The target is an AD domain-containing protein from Ciona.

Target sequence: KEWVGYSVNEILKLLNTKVEIVLKNGKKVTGSVYTIDPVTHTIVVYQDQKISTIFGHSVKSVEVLIESTQQMREKLDKLLEKNEKLFDHEYLRSRKLELEKWFVKNRIPIEISDDKLCVADVVTILPPYDVDSCHASNEIILSRIQKLISTMPQ

Starting nanobody, numbered sequentially along the chain: QVQLVESGGGSVQAGGSLRLSCAASGTTYRLKVMGWFRQAPGKEREGVAALSRYFGSTYYADSVKGRFTVSLDNAKNTVYLQMNSLKPEDTALYYCAADKRLNFLPLGPGRYSYWGQGTQVTVSA

The two are predicted to dock like this:
């Protein structure tokens, strides 16, 4: 069964569980599910004190490793509270402008749509505009854009 | 804190259009989801449309799909609800709502912490 074909009821059962996510490129991600977007089936997971976002179209399968607990939900909620400064409008606007200038300097085409940066026609960068906020179906291009972002001077 | 102020309500004949606005002020940088809800007399409050700033997704109740459009103006911190092809059953008090958390039920009112006072929409036959 295709991941993006899961119903709302099926994805609700995955909330607050620890899962193994197998991507279509063969890579595996293990983490605790914080939320899933019912429209795109994009998964937000917590692992190693870090939140990662995985596009639904990139997912081949999701397997439950550990069932949900109240403690897991509370831990995930606290993690997001600690990262609140990453969503400051002035910070986000400044970060977005820095990325725009960086990509222009490196001669990479960009388009702006609402809060999204569309880079090289194939990579979308969402708030908070860090390396983990990059999304694409082409893993080679994704890695190249992520590497370019990581080399950006402060 | 966050304050939400709706505007744009009013009376219109069936088939008409209205555009609702919701201006957000305060610590708006923390808002991850914003949405529109409505309540008709004698009915429960229901989700109409919502937008996730995190996922970039929009969500619509089946009863309004194809007729209503939710959008966001980031510069003004204002969310809009464009309502076309209005019907008498769309008559309700419309509320803007927002929340700081990533929300797996974007049309569920119990997941929203911040609410506006509401703006009345009346659609006559």
């Amino acid at each position: 069964k295709e991941w993006v074909g899961y119903s709302v009821n099926e994805i609700l059962k995955l909330l607050n569980t620890k899962v193994e996510i197998v991507l279509k490129n063969g890579k595996k991600v293990t983490g605790s599910v914080y939320t899933i977007d019912p429209v795109t089936h994009t998964i937000v997971v917590y692992q190693d004190q870090k939140i990662s976002t995985i596009f639904g179209h990139s997912v081949k399968s999701v397997e439950v490793l550990i069932e949900s607990t109240q403690q897991m939900r509370e831990k995930l909620d606290k993690l997001l509270e600690k990262n609140e400064k990453l969503f400051d409008h002035e910070y986000l606007r400044s970060r977005k402008l820095e990325l725009e200038k960086w990509f222009v300097k490196n001669r990479i085409p960009i388009e702006i749509s609402d809060d999204k940066l569309c880079v090289a026609d194939v990579v979308t960068i969402l708030p908070p505009y860090d390396v983990d906020s990059c999304h694409a179906s082409n893993e080679i291009i994704l890695s190249r854009i992520q590497k370019l972002i990581s080399t950006m001077p402060q | 804190q966050v304050q939400l102020v709706e505007s744009g309500g009013g009376s219109v004949q069936a088939g008409g259009s209205l555009r609702l606005s919701c201006a957000a002020s305060g610590t708006t940088y923390r808002l991850k989801v914003m949405g529109w809800f409505r309540q008709a007399p004698g009915k429960e409050r229901e989700g109409v449309a919502a937008l996730s700033r995190y996922f970039g997704s929009t969500y619509y109740a089946d009863s309004v799909k194809g007729r209503f459009t939710v959008s966001l103006d980031n510069a003004k911190n204002t969310v809009y609800l464009q309502m076309n092809s209005l019907k008498p059953e769309d008559t309700a008090l419309y509320y803007c709502a927002a929340d700081k958390r990533l929300n797996f039920l974007p049309l569920g009112p119990g997941r929203y912490s911040y609410w506006g006072q509401g703006t009345q929409v009346t659609v006559s036959a």

All structures and binding outcomes described here are computed predictions, not measurements.

Round 1 changes the binder's tyrosine 29 to glutamine, tyrosine 54 to glutamine and leucine 102 to histidine. Tyr29 lies against target Asp88 and His89, Tyr54 hydrogen-bonds to Thr53 and contacts Phe87, and Leu102 rests on Tyr34 and Thr35. Per the model, the combination probably lowers affinity sharply, and the starting design remains the template. No reliable complex emerges. Lost hydrophobic surface may be responsible, but the substitutions cannot be judged separately.

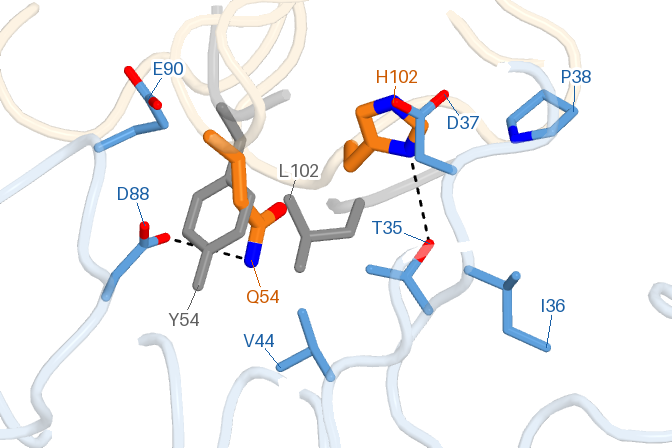
Leucine 102 to histidine and tyrosine 54 to glutamine near target Thr35, Asp37 and Asp88, with old side chains gray, new ones orange and target residues blue. Each close-up shows one of several predicted models, with close polar atoms joined by dashes; some don't hold up in repeat predictions, and the text doesn't count them.

Round 2 changes arginine 30 to histidine, arginine 53 to glutamine and serine 57 to glutamate. In the template, Arg30 forms a salt bridge with target Glu84, Arg53 hydrogen-bonds to His89, and Ser57 to Asp37. The variant is predicted to perform far worse and is discarded. Its placement is uncertain; together, the substitutions make the binder more negative, which plausibly suits this acidic surface poorly.

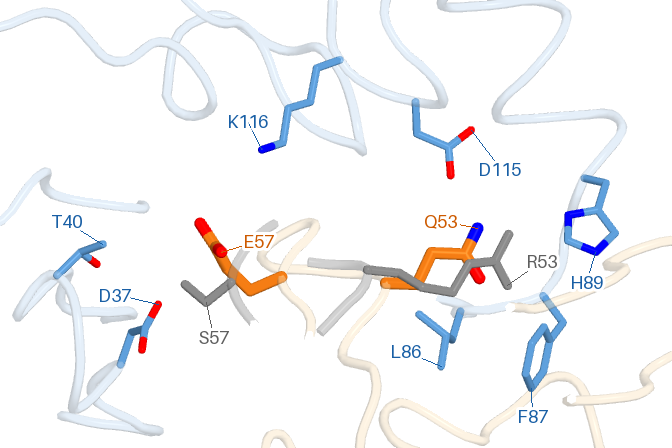
Serine 57 to glutamate and arginine 53 to glutamine, with target Asp37, Phe87 and His89.

Round 3 changes tyrosine 59 to arginine in CDR2. The tyrosine hydrogen-bonds to target Asp37 and lies across Asp37, Pro38 and Val39. The substitution probably impairs binding severely and is dropped. The model finds no convincing pose, suggesting that a positive charge near Asp37 cannot replace a ring that holds a hydroxyl in position.

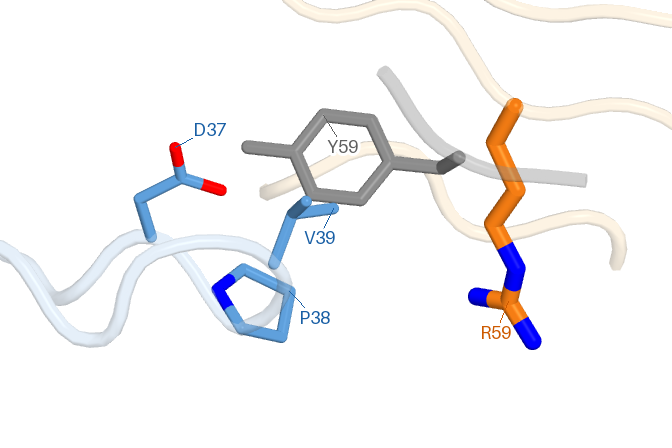
Tyrosine 59 to arginine, with target Asp37, Pro38 and Val39.

Round 4 changes phenylalanine 104 to proline in CDR3, where the ring contacts target Leu12 and Leu15. The predicted interface is better, and this variant becomes the template. Pro104 keeps both leucine contacts, while binder Leu105 now reaches target Val8 and binder Pro106 reaches Pro38. The compact, rigid residue may help the loop settle against this nonpolar patch.

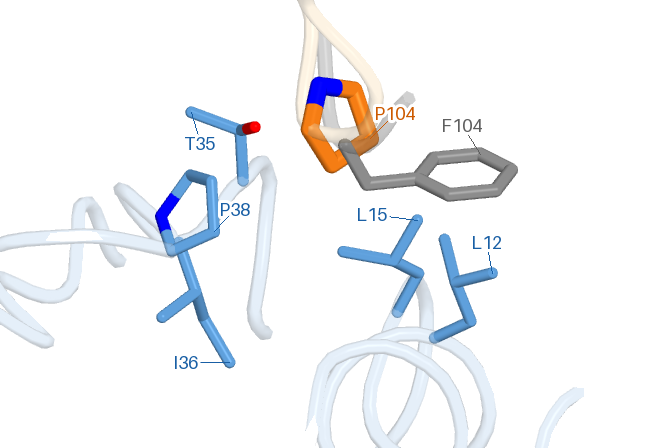
Phenylalanine 104 to proline, with target Leu12, Leu15 and Pro38.

Round 5 changes tyrosine 29 to asparagine in CDR1. The tyrosine now only grazes target Asp88 and His89. The prediction places the variant above the template, and Asn29 is kept. Its backbone hydrogen-bonds to the backbone of target His89, and it also contacts Glu90. A shorter side chain perhaps lets the two main chains approach.

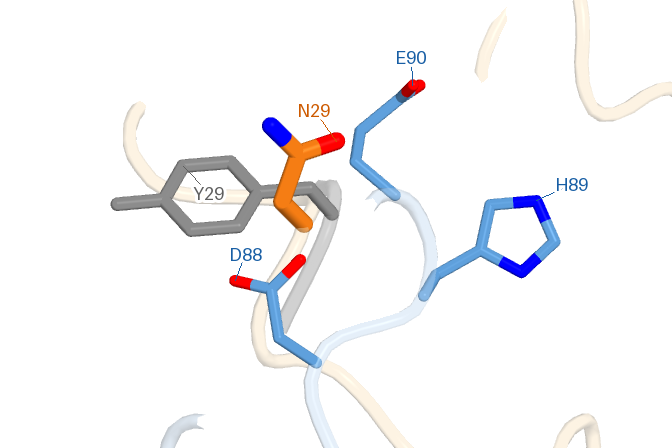
Tyrosine 29 to asparagine, with target Asp88, His89 and Glu90.

Round 6 changes phenylalanine 55 to asparagine in CDR2. The ring sits on target Thr35, Asp37, Thr42 and Val44, all in strands. Following the substitution, the binder is expected to bind much more weakly, so Phe55 stays. The variant has no well-defined pose, probably because a small amide cannot cover the same surface.

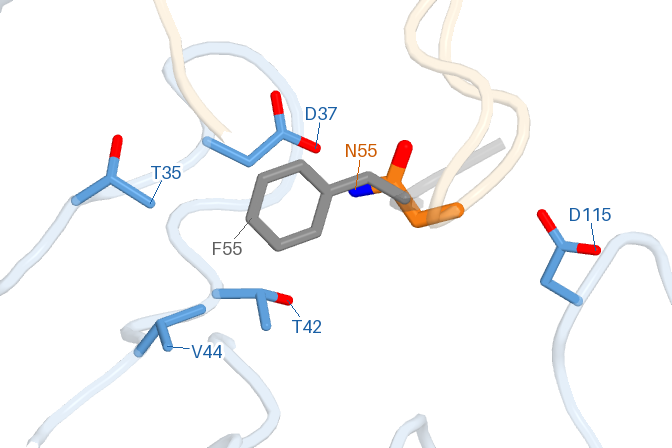
Phenylalanine 55 to asparagine, overlaid on the template's pose, with target Thr35, Asp37, Thr42 and Val44.

Round 7 changes serine 57 to phenylalanine, at a CDR2 position that hydrogen-bonds to target Asp37. According to the model, affinity probably falls steeply, and the template is unchanged. No dependable pose is found. The ring cannot supply the hydrogen bond and may be too bulky for the space.

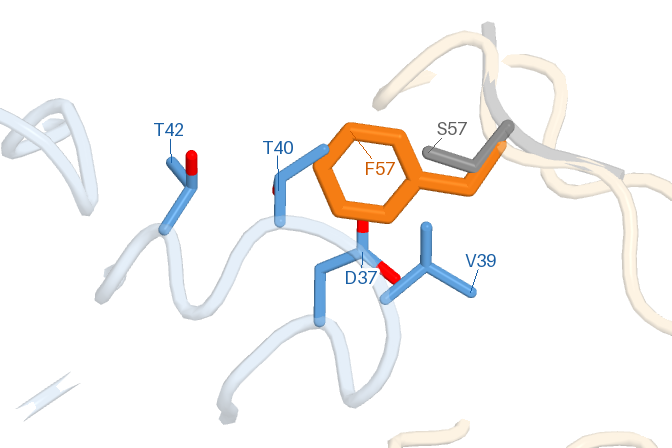
Serine 57 to phenylalanine, overlaid on the template's pose, with target Asp37, Val39 and Thr40.

Round 8 changes tyrosine 59 to phenylalanine. The tyrosine hydrogen-bonds to target Asp37 and covers Pro38 and Val39. The variant performs far worse than the template in the prediction and is set aside. The model cannot place it with confidence. Since only the hydroxyl is removed, its bond to Asp37 appears central to the interface.

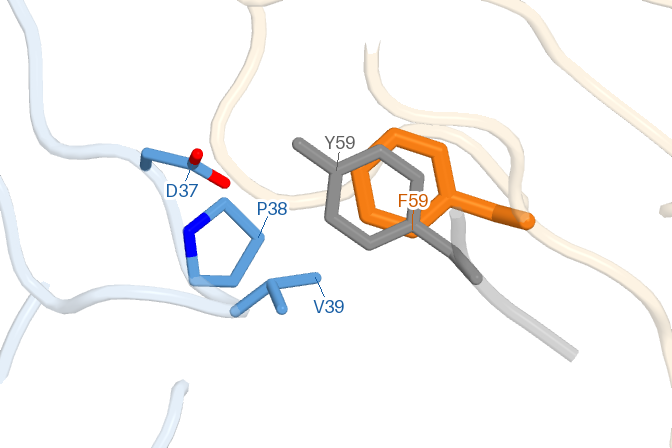
Tyrosine 59 to phenylalanine, with target Asp37, Pro38 and Val39.

Round 9 changes arginine 53 to tryptophan in CDR2, where the arginine rests against target His89. This probably weakens binding in the model, and Arg53 is retained. Trp53 also contacts His89, so the contacts do not explain the decline; losing a positive charge near an acidic surface is one possibility.

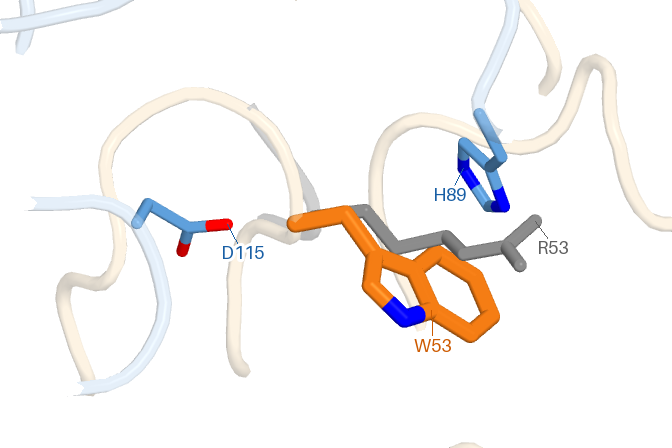
Arginine 53 to tryptophan, with target His89 and Asp115.

Round 10 changes lysine 32 to methionine, lysine 100 to phenylalanine and leucine 102 to phenylalanine. Lys32 contacts target Phe87, and Lys100 just brushes Glu84. Leu102 makes a backbone hydrogen bond to target Tyr34 and lies against Tyr34, Thr35 and Phe87. The modelled interface improves on the template's, and all three substitutions are carried forward.

Met32 contacts target Tyr34 and Phe87, Phe100 skims Tyr34, and Phe102 shifts to Thr35 and Pro38, with its backbone bond now to Thr35. Binder Phe55, Arg101 and Pro104 gain contacts with target Ile36, Tyr34 and Ile11, respectively, while Pro106 largely leaves Pro38. Nonpolar side chains may suit this aromatic region better than lysines, though no single substitution can be credited.

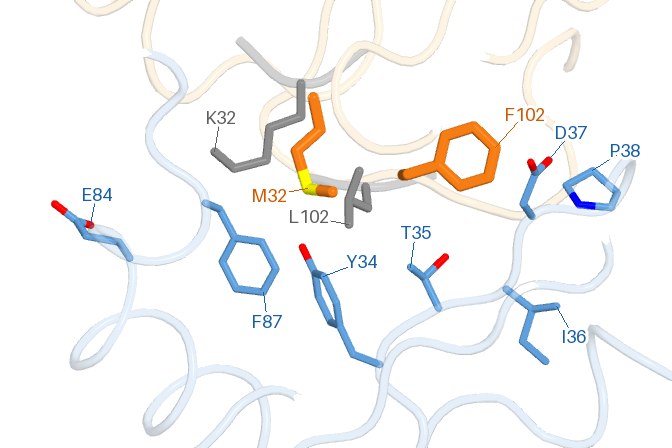
Leucine 102 to phenylalanine and lysine 32 to methionine, with target Tyr34, Thr35, Pro38 and Phe87.

Round 11 changes serine 57 to phenylalanine, tyrosine 59 to isoleucine and asparagine 103 to valine. Ser57 and Tyr59 both hydrogen-bond to target Asp37, Tyr59 also covers Pro38 and Val39, and Asn103 lightly touches Leu12, Leu15 and Thr35. The prediction puts the variant far below the template, and none is kept. No credible pose results. Removing both hydroxyls from Asp37 would account for this, leaving the effect of Val103 unknown.

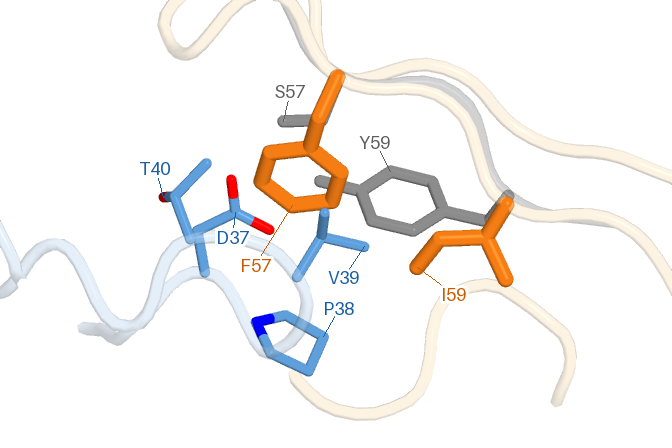
Serine 57 to phenylalanine and tyrosine 59 to isoleucine, overlaid on the template's pose, with target Asp37, Pro38 and Val39.

Round 12 changes phenylalanine 55 to valine. The ring now spans target Thr35, Ile36, Asp37, Thr42 and Val44. With this substitution, predicted binding is much weaker, and the template stands. The pose is unresolved, which suggests that hydrophobicity is insufficient without the reach of a ring.

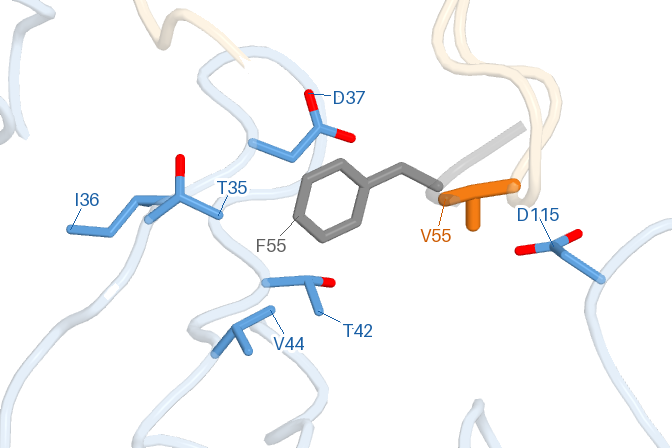
Phenylalanine 55 to valine, overlaid on the template's pose, with target Thr35, Ile36, Asp37, Thr42 and Val44.

Round 13 changes phenylalanine 55 to tryptophan, over the same target strands. Per the model, this probably reduces affinity greatly, and it is rejected. Trp55 keeps contact only with target Asp37 and Val44. Binder Tyr54 and Ser57 lose their hydrogen bonds to Thr53 and Asp37, Met32 trades target Tyr34 for His89, and Arg101 gains a bond to target Asn16. The larger ring seems to displace CDR2, implying a site closely fitted to phenylalanine.

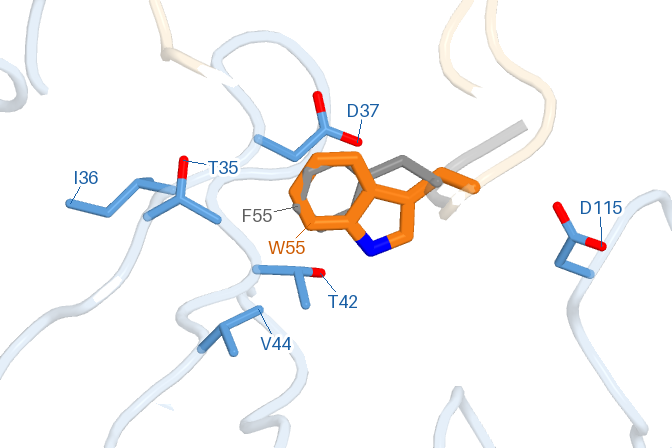
Phenylalanine 55 to tryptophan, with target Thr35, Asp37, Thr42 and Val44.

Round 14 changes proline 106 to methionine in CDR3, where the proline makes only glancing contact with target Pro38. The variant is computed to perform worse than the template and is not adopted. Met106 does settle on Pro38, and binder Ser57 and Phe102 gain contacts with target Val39 and Asp37. However, binder Phe55 and Pro104 lose target Ile36, and Leu105 loses Leu12. The proline may matter chiefly for holding the loop's shape.

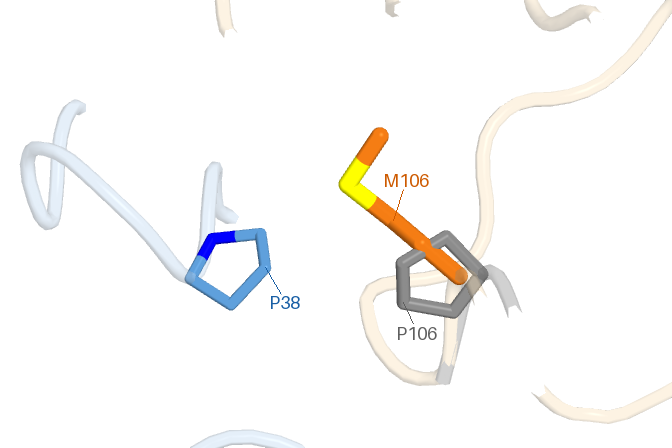
Proline 106 to methionine, with target Pro38.

Round 15 changes arginine 30 to glutamine in CDR1, at the salt bridge with target Glu84. Modelled binding probably suffers badly, so Arg30 stays. Gln30 still contacts and hydrogen-bonds to Glu84, but binder Met32 loses target Tyr34, and binder Arg101 comes close to the like-charged target Arg73. A neutral hydrogen bond appears to be a poor replacement for the charge pair.

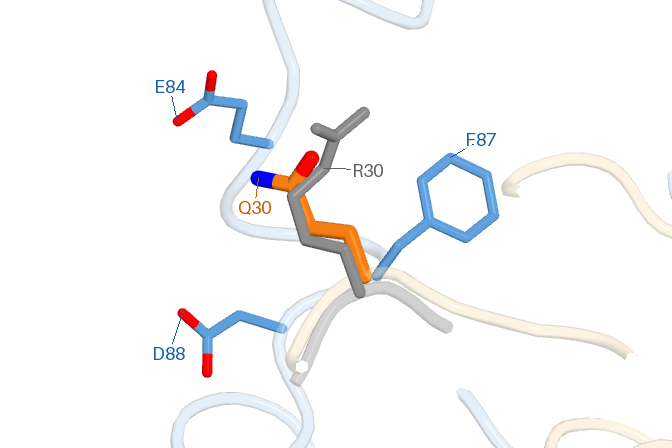
Arginine 30 to glutamine, with target Glu84, Phe87 and Asp88.

Round 16 changes phenylalanine 102 to leucine, the starting residue. Phe102 contacts target Thr35 and Pro38 and makes a backbone hydrogen bond to Thr35. The predicted interface is better than the template's, and the substitution is kept.

Leu102 regains its backbone bond to target Tyr34 and its packing against Tyr34, Thr35 and Phe87. Binder Met32 moves from target Tyr34 to Asp88 and His89, Arg101 moves from Tyr34 to Leu80, and Phe55 releases Ile36. Leucine seems the better fit here, so the gain in round 10 likely came from Met32, Phe100 or both.

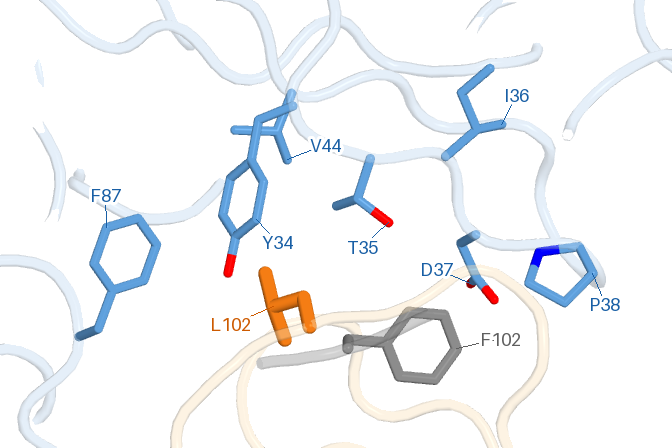
Phenylalanine 102 to leucine, with target Tyr34, Thr35, Pro38 and Phe87.

Round 17 changes tyrosine 59 to lysine. The tyrosine still hydrogen-bonds to target Asp37 and lies across Asp37, Pro38 and Val39. The model places the variant far below the template, and Tyr59 remains. No stable placement is predicted; as with arginine, a flexible cation apparently cannot stand in for the ring and its hydroxyl.

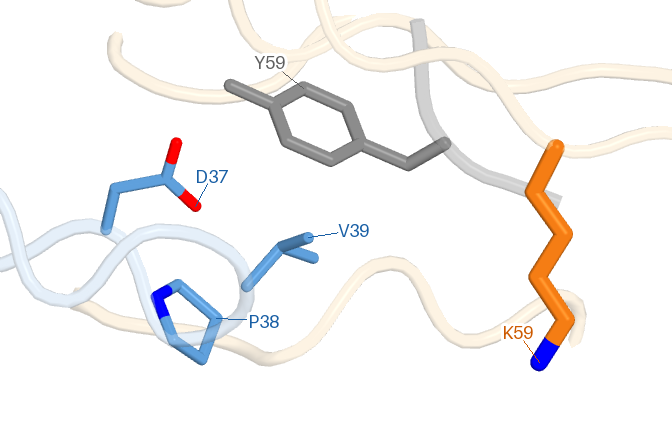
Tyrosine 59 to lysine, with target Asp37, Pro38 and Val39.

The best design overall comes from round 16. It differs from the start by Asn29, Met32, Phe100 and Pro104, and is predicted to bind far better, with a confidently modelled interface.

Final sequence: QVQLVESGGGSVQAGGSLRLSCAASGTTNRLMVMGWFRQAPGKEREGVAALSRYFGSTYYADSVKGRFTVSLDNAKNTVYLQMNSLKPEDTALYYCAADFRLNPLPLGPGRYSYWGQGTQVTVSA

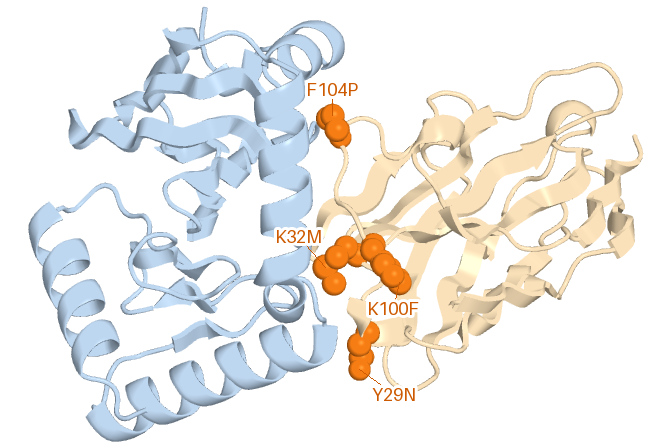
The whole final complex, with the target pale blue, the binder pale orange and the side chains that differ from the start as orange spheres.

The predictions favor a binder anchored around target Asp37, with hydroxyls from Ser57 and Tyr59 bonding to the carboxylate and the Tyr59 ring covering Pro38 and Val39. Alongside, target Thr35, Thr42 and Val44 favor phenylalanine at binder position 55. Binder Tyr54, never varied alone, bonds to target Thr53 and the backbone of Pro127.

In CDR1, the predictions favor a positive Arg30 opposite target Glu84 and a short Asn29 whose backbone meets that of His89. Met32 lies against target Phe87, although its contribution is not separated from that of Phe100. In CDR3, they favor leucine at 102 against target Tyr34, Thr35 and Phe87, and prolines at 104 and 106, flanking Leu105, against Val8, Leu12, Leu15 and Pro38. Binder Arg101 pairs with target Asp77.

The changes they disfavor are removing either hydroxyl at Asp37, even in exchange for a cation at 59, shrinking or enlarging Phe55, neutralizing Arg30 or Arg53, and replacing Pro106 with a flexible side chain.